Researcher: The target is UPF0225 protein E2I14_16750.

Target sequence: MAKSNQALDCPCGTGKKFEQCCGVYLSGQELAPNALALMRSRYTAYVMEDQAYLQKTWHASTRPAVQLDQQESCKWLGLTIVAQQQDAQHGTVEFIAKYKVNGRAQRLHEKSNFVLEDGAWLYVDGVFPDQ

Starting minibinder: QNKKIKEYKKTIQKYAKGELSIKDVLKVLMFFKSKKELKLFKKVAKEEMKKASPEELALYELLEEILNEAEKFGPFGYFYLLRN

In silico complex, binder last:
């Protein structure tokens, strides 16, 4: 008996399986219902190299226009949610993503801003915390 | 500081001469831990652009465009730039 990709733990760290977690958002079956779910699904999209999902969920005012054809060898090691806040139309999520590049572990720490527009949560921008 | 500025200058100069690809020079983004480093890298690139030959100018303009985009979003988005 072979395991499928649907049996894998979701990369976002909820403890749920991918198919029952971020997979429903990446597939387009459902929209992320809040900023935290969107952030987790975008982390999973980075892990799975789903550029279309990242573009679709990126607010047009900040979405990059430049396209470079590069495959970067980066292994994502995990996601930790530090804090989150949300009201009806705006949300923030502060997180740490760990990754490995060239054999060295690194940490990415961001506080991200999200907005609800036309029924869809979108990533707008973010900062290194304490800046 | 002076050590980091010299390293950025060397990297940018190699890129402008065609010795490094845009992808190679942008790999520095993966190691930034603050917006100060991005701003410093941009500042050094802008200063080097003042010395650019006509042949080098398009390379500086591309680098500047990408770095300006990187300022619009958080550091996770740098990985989008590097993979797109």

Modeller: Every structure and change in binding here is computed, not measured.

Researcher: Where does R83Q land relative to the starting design?

Modeller: Above it, by prediction. In the binder's last helix, Arg83 forms a salt bridge with target Glu49. Gln83 instead hydrogen-bonds to the backbone of target Tyr46, and binder Lys27 and Leu82 pick up target Glu72. The shorter, neutral side chain may let the helix settle better. This becomes the working design.

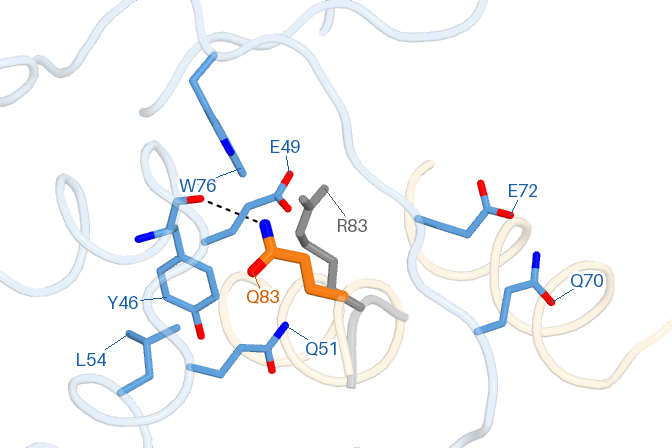
R83Q near target Tyr46 and Glu49, with the old side chain gray, the new one orange and target residues blue. The close-ups each come from a single predicted structure, whose polar contacts are dashed; a bond that most other predictions lack is treated as absent in the text.

Researcher: Would E65P, I66V and E69K together outcompete the working design?

Modeller: No, they are predicted to lose badly. All three fourth-helix positions touch target Val66, and binder Glu69 hydrogen-bonds to the backbone there and at Ala65. The mutant has no reliable pose. Proline can disrupt a helix and lysine cannot accept hydrogen bonds, but neither is tested alone.

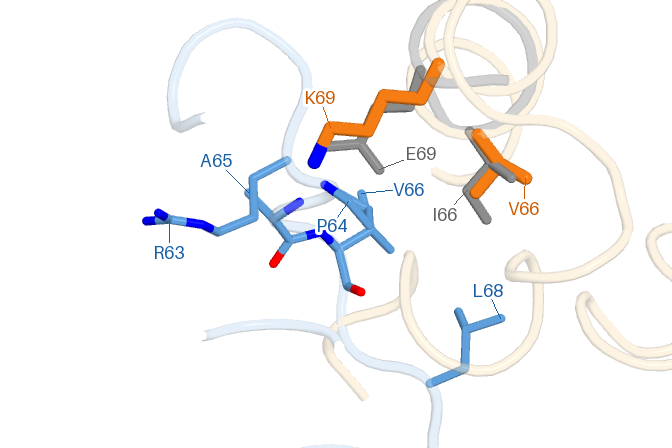
E69K and I66V, overlaid on the earlier pose, beside target Pro64, Ala65 and Val66.

Researcher: True or false: F79L binds less tightly than the working design.

Modeller: True, as modelled. From the last helix, binder Phe79 nestles against target Tyr46, Cys74, Trp76, Tyr99 and Leu108. Leucine no longer reaches Tyr46 or Cys74, so it probably underfills this aromatic pocket.

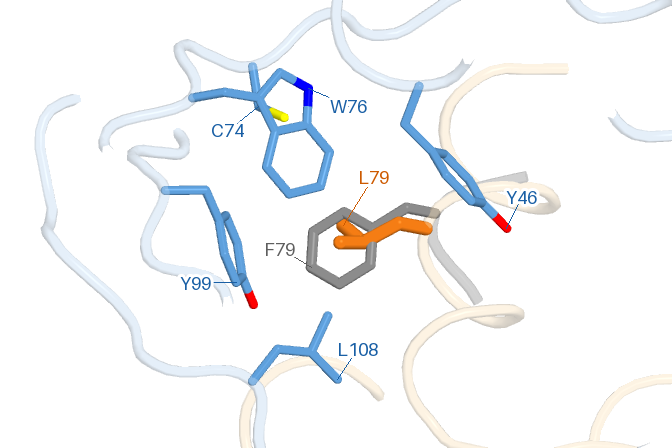
F79L among target Tyr46, Cys74, Trp76, Tyr99 and Leu108.

Researcher: Where does F73A land?

Modeller: On par in the predictions, so Phe73 stays. This binder loop residue rests on target Trp58, Pro64 and Tyr123. Alanine still touches Trp58 and Pro64, and its backbone takes over binder Gly74's hydrogen bond to Tyr123. The ring appears dispensable.

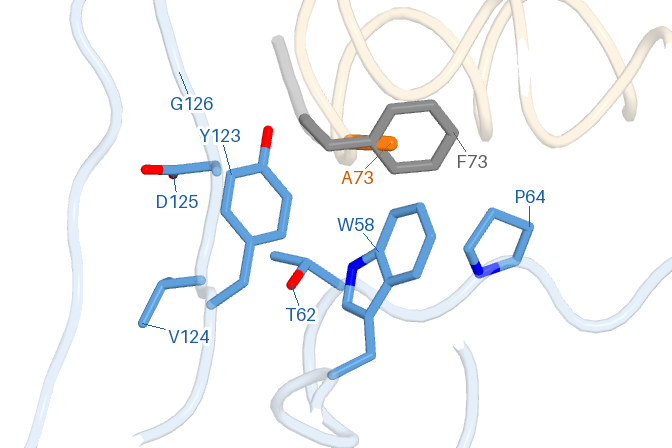
F73A beside target Trp58, Pro64 and Tyr123.

Researcher: Would F32G outcompete the working design?

Modeller: No, it is expected to lose heavily. Binder Phe32, in the loop after the second helix, only grazes target Phe128, and glycine makes no lasting contact. However, binder Met30 and Lys33 lose hydrogen bonds to target Tyr99 and Gln106, suggesting that glycine loosens the surrounding segment.

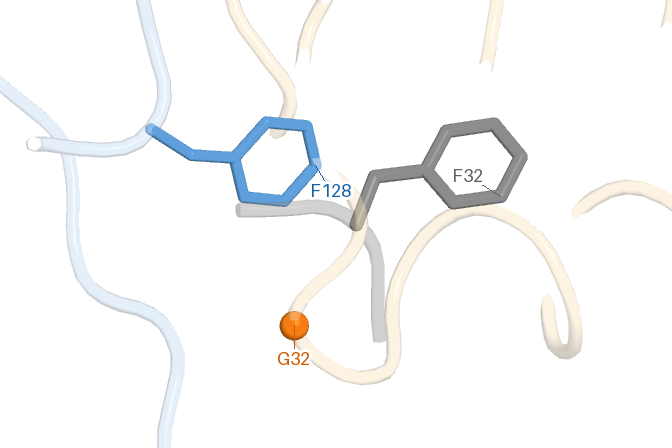
F32G near target Phe128, with the earlier binder overlaid on the new pose.

Researcher: True or false: F73K weakens binding.

Modeller: True, and the predicted loss is large. Binder Phe73's contacts with target Trp58, Pro64 and Tyr123 give way to no dependable pose at all. Since alanine is tolerated, the likely trouble is putting a charge against this largely nonpolar patch.

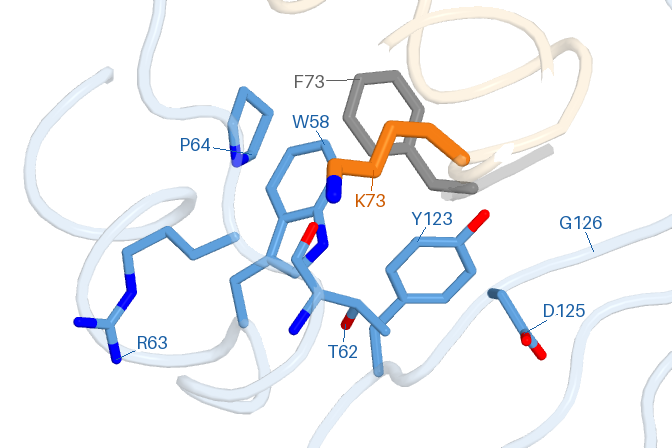
F73K near target Trp58, Pro64 and Tyr123.

Researcher: Where does N84Q fall?

Modeller: Above the working design, as computed, so it is carried forward. At the binder's C-terminus, Asn84 leans on target Gln51. Gln84 hydrogen-bonds to the backbone of target Val66 and touches Leu68. The extra methylene plausibly brings its amide within better reach of that loop.

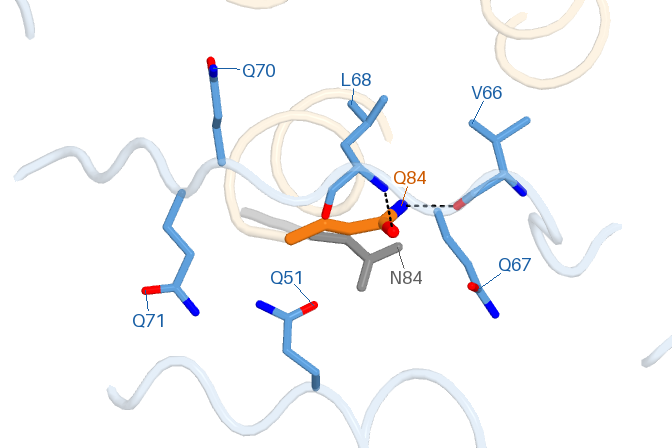
N84Q among target Gln51, Val66 and Leu68.

Researcher: Would G74I with Y80F outcompete the working design?

Modeller: No, the prediction is far worse, without a trustworthy pose. Binder Gly74, in the loop before the last helix, makes a backbone hydrogen bond to target Tyr123. Within that helix, Tyr80 lies against target Tyr46, Leu54, Trp58 and Pro64 and hydrogen-bonds to Gln55. Isoleucine may strain the turn, while phenylalanine lacks the hydroxyl; their effects cannot be separated.

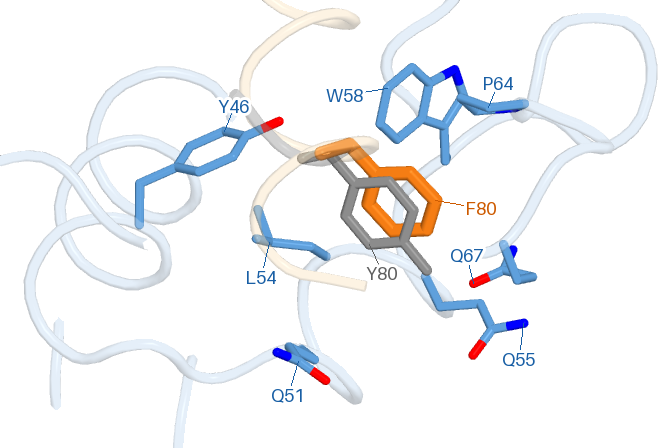
Y80F among target Tyr46, Leu54, Gln55 and Trp58.

Researcher: True or false: E69D binds less tightly.

Modeller: False; predicted binding is roughly equal, so it is not adopted here. Binder Asp69, like Glu69, touches target Pro64 and hydrogen-bonds to the backbone of Ala65 and Val66. Either carboxylate seems able to reach.

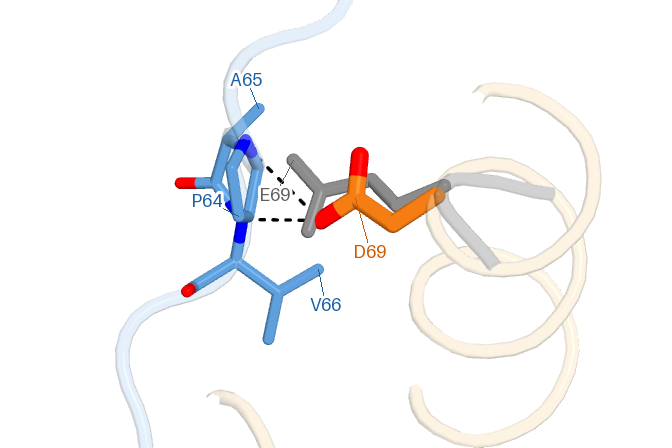
E69D beside target Pro64, Ala65 and Val66.

Researcher: Where does I66V land on its own?

Modeller: Level with the working design, computationally, so Ile66 stays. In the binder's fourth helix, valine still meets target Val66 but falls short of Leu68, apparently at little cost. That points to E65P, E69K or their combination in the earlier triple mutant's loss.

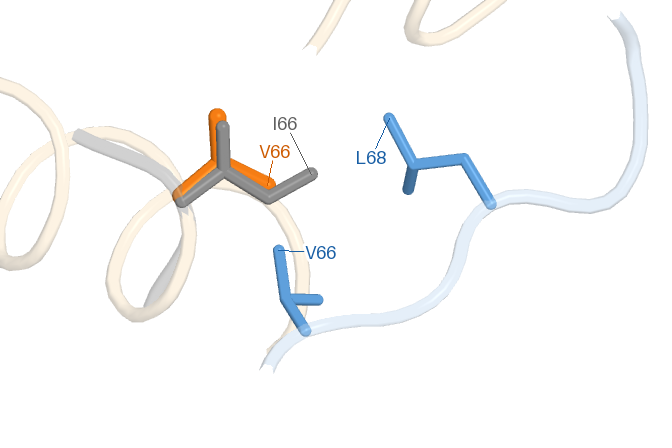
I66V next to target Val66 and Leu68.

Researcher: Would F32M, M49Y and E69D together outcompete the working design?

Modeller: Yes, the modelling says they would, and all three are kept. Binder Met32 only brushes target Phe128, as phenylalanine did. Position 49, in the third helix, has no persistent target contact before or after, and Asp69 preserves Glu69's hydrogen bonds. These contacts don't explain the gain. E69D alone is neutral, so the other two may contribute indirectly.

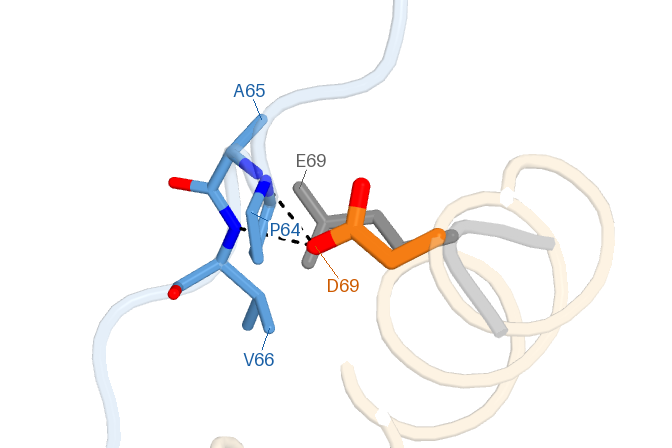
E69D in the triple mutant, beside target Pro64, Ala65 and Val66.

Researcher: True or false: combining K23E, F73M and Q84F weakens binding.

Modeller: True, by a wide computed margin. In the binder's second helix, Lys23 has a salt bridge with target Glu72, which glutamate cannot make. Met73 keeps target Trp58 and Pro64 but loses Tyr123. Phe84 still touches target Gln67 and Leu68, without Gln84's hydrogen bonds to that loop. Any of these could contribute.

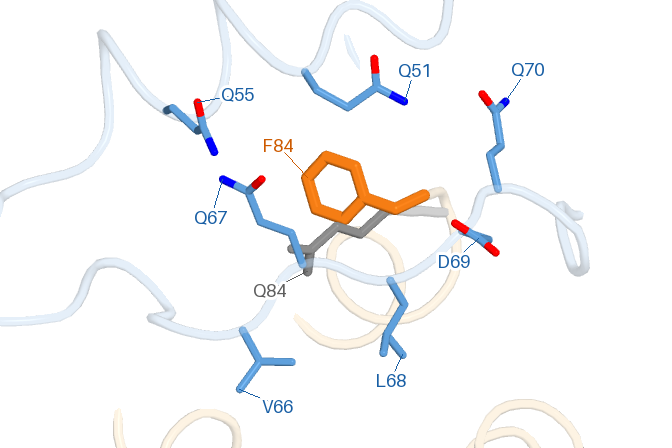
Q84F near target Gln67, Leu68 and Gln70.

Researcher: Where do L62P, G74A and F76Y together land?

Modeller: Far below in the predictions, with no convincing pose. Binder Leu62 hardly meets the target, but proline could distort its fourth helix. Alanine may crowd the turn where Gly74 bonds to target Tyr123. Phe76, in the last helix, sits among target Tyr43, Tyr46, Trp76, Phe95 and Leu108, where an added hydroxyl may fit poorly. No single cause is isolated.

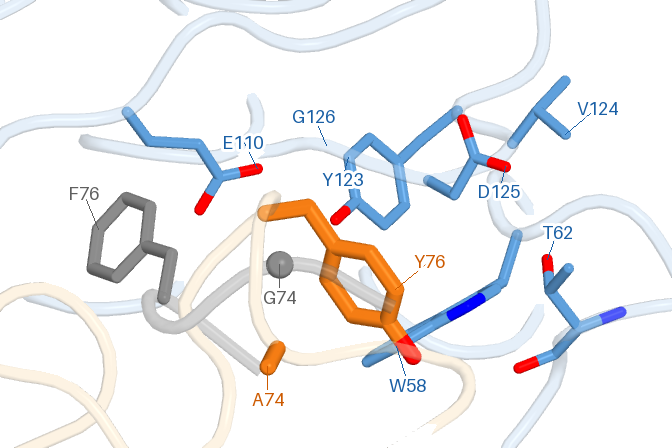
F76Y and G74A, overlaid on the earlier pose, near target Trp58, Glu110 and Tyr123.

Researcher: Would M30V with F76M outcompete the working design?

Modeller: Yes, it is predicted to, and both are carried forward. In the binder's second helix, Met30 scarcely contacts target Tyr99, whereas Val30 makes a backbone hydrogen bond to it. Nearby binder Lys27 gains target Val101 and Asn102. Met76 retains all of Phe76's pocket contacts, including backbone hydrogen bonds to target Tyr46 and Glu110. Its flexibility may suit the pocket, but the credit belongs to the pair.

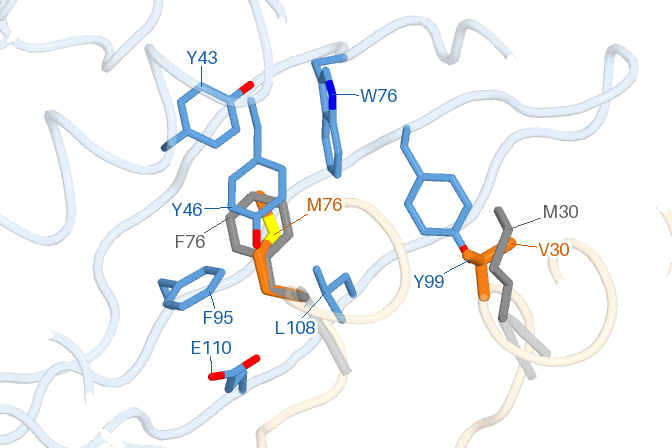
F76M and M30V with target Tyr43, Tyr46, Trp76, Phe95, Tyr99 and Leu108.

Researcher: True or false: L82N binds less tightly.

Modeller: True, much less tightly as modelled. Binder Leu82, in the last helix, lies against target Glu72, and their backbones hydrogen-bond. Asparagine loses both interactions and only skims target Gln71, while binder Lys27 loses target Val101 and Asn102. Leucine's nonpolar bulk may hold this edge in place.

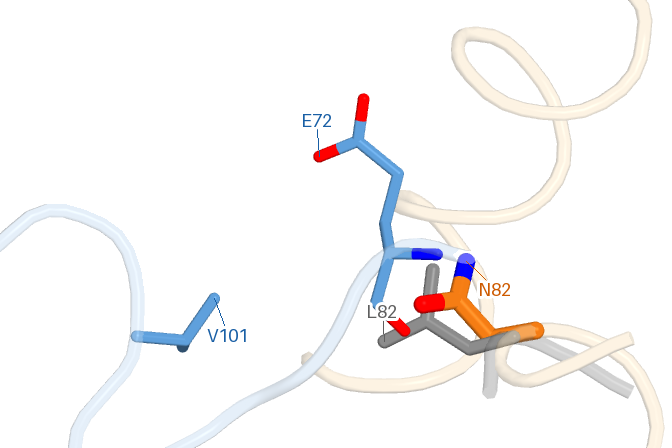
L82N near target Glu72 and Val101.

Researcher: Where does D69I with M76Y land?

Modeller: Far below the working design, by prediction. Binder Ile69 touches target Pro64 and Val66 but cannot make aspartate's hydrogen bonds. Tyr76 remains in the pocket, yet loses target Tyr43 and the hydrogen bond to Glu110. Either could be responsible.

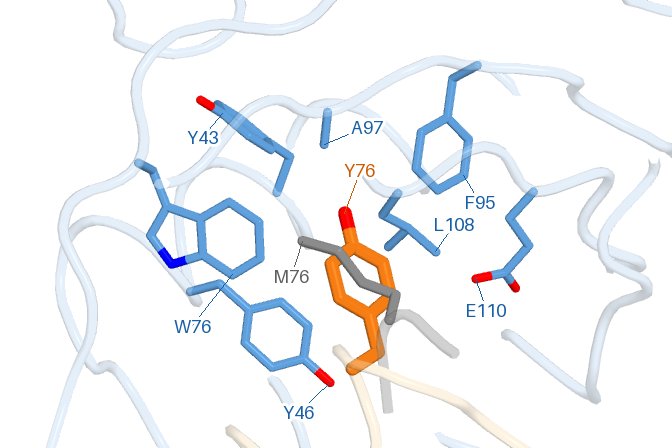
M76Y among target Tyr43, Tyr46, Trp76, Phe95 and Glu110.

Researcher: Would V30R with F73D outcompete the working design?

Modeller: No, it is expected to lose by a long way, and no credible pose emerges. Arginine replaces binder Val30 beside target Tyr99, and aspartate replaces Phe73 against target Trp58 and Pro64. The charge at 73 echoes F73K, although arginine may also hurt.

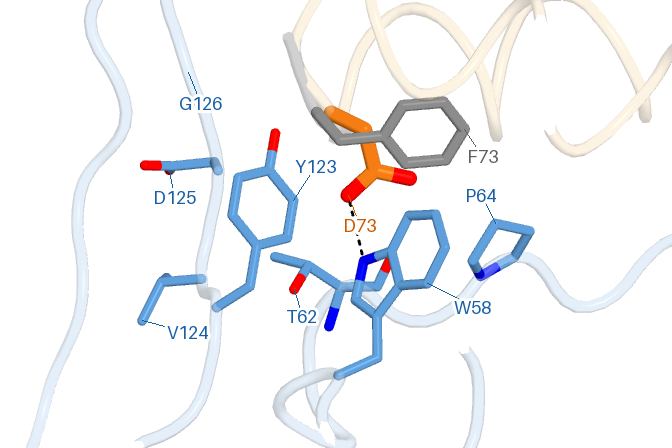
F73D near target Trp58, Pro64 and Tyr123.

Researcher: Which design comes out best, and what does this target want?

Modeller: The best carries M30V, F32M, M49Y, E69D, F76M, R83Q and N84Q. It is predicted to bind far better than the start, with a confidently modelled interface.

Final sequence: QNKKIKEYKKTIQKYAKGELSIKDVLKVLVFMKSKKELKLFKKVAKEEYKKASPEELALYELLEEILNDAEKFGPMGYFYLLQQ

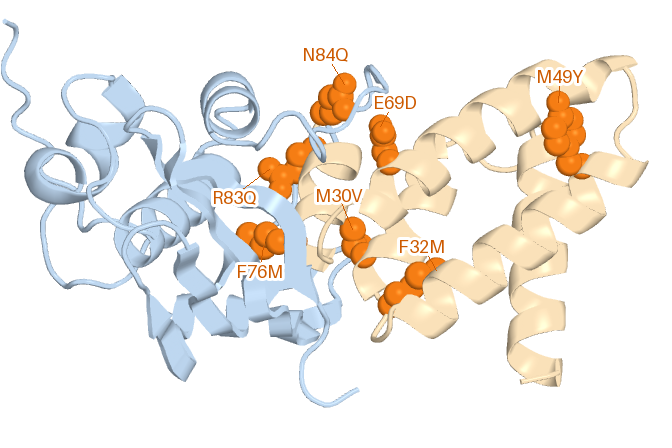
The final complex, with the target pale blue, the binder pale orange and side chains that differ from the start as orange spheres.

Modeller: The predictions favor a nonpolar core on the binder's last helix: methionine or phenylalanine at 76 and phenylalanine at 79, against target Tyr46, Trp76 and Leu108, with Tyr80 and Leu82 alongside. Around it, they favor glutamine at binder positions 83 and 84 and a carboxylate at 69, all hydrogen-bonding to target backbone, while binder Lys23 and Lys27 pair with target Glu72. Binder position 73 tolerates phenylalanine or alanine, and 66 isoleucine or valine.

They disfavor charge at binder position 73, glycine at 32, leucine at 79 and asparagine at 82. Replacing Gly74, tyrosine at 76 and proline in the fourth helix also look risky, though that evidence comes only from combined mutations.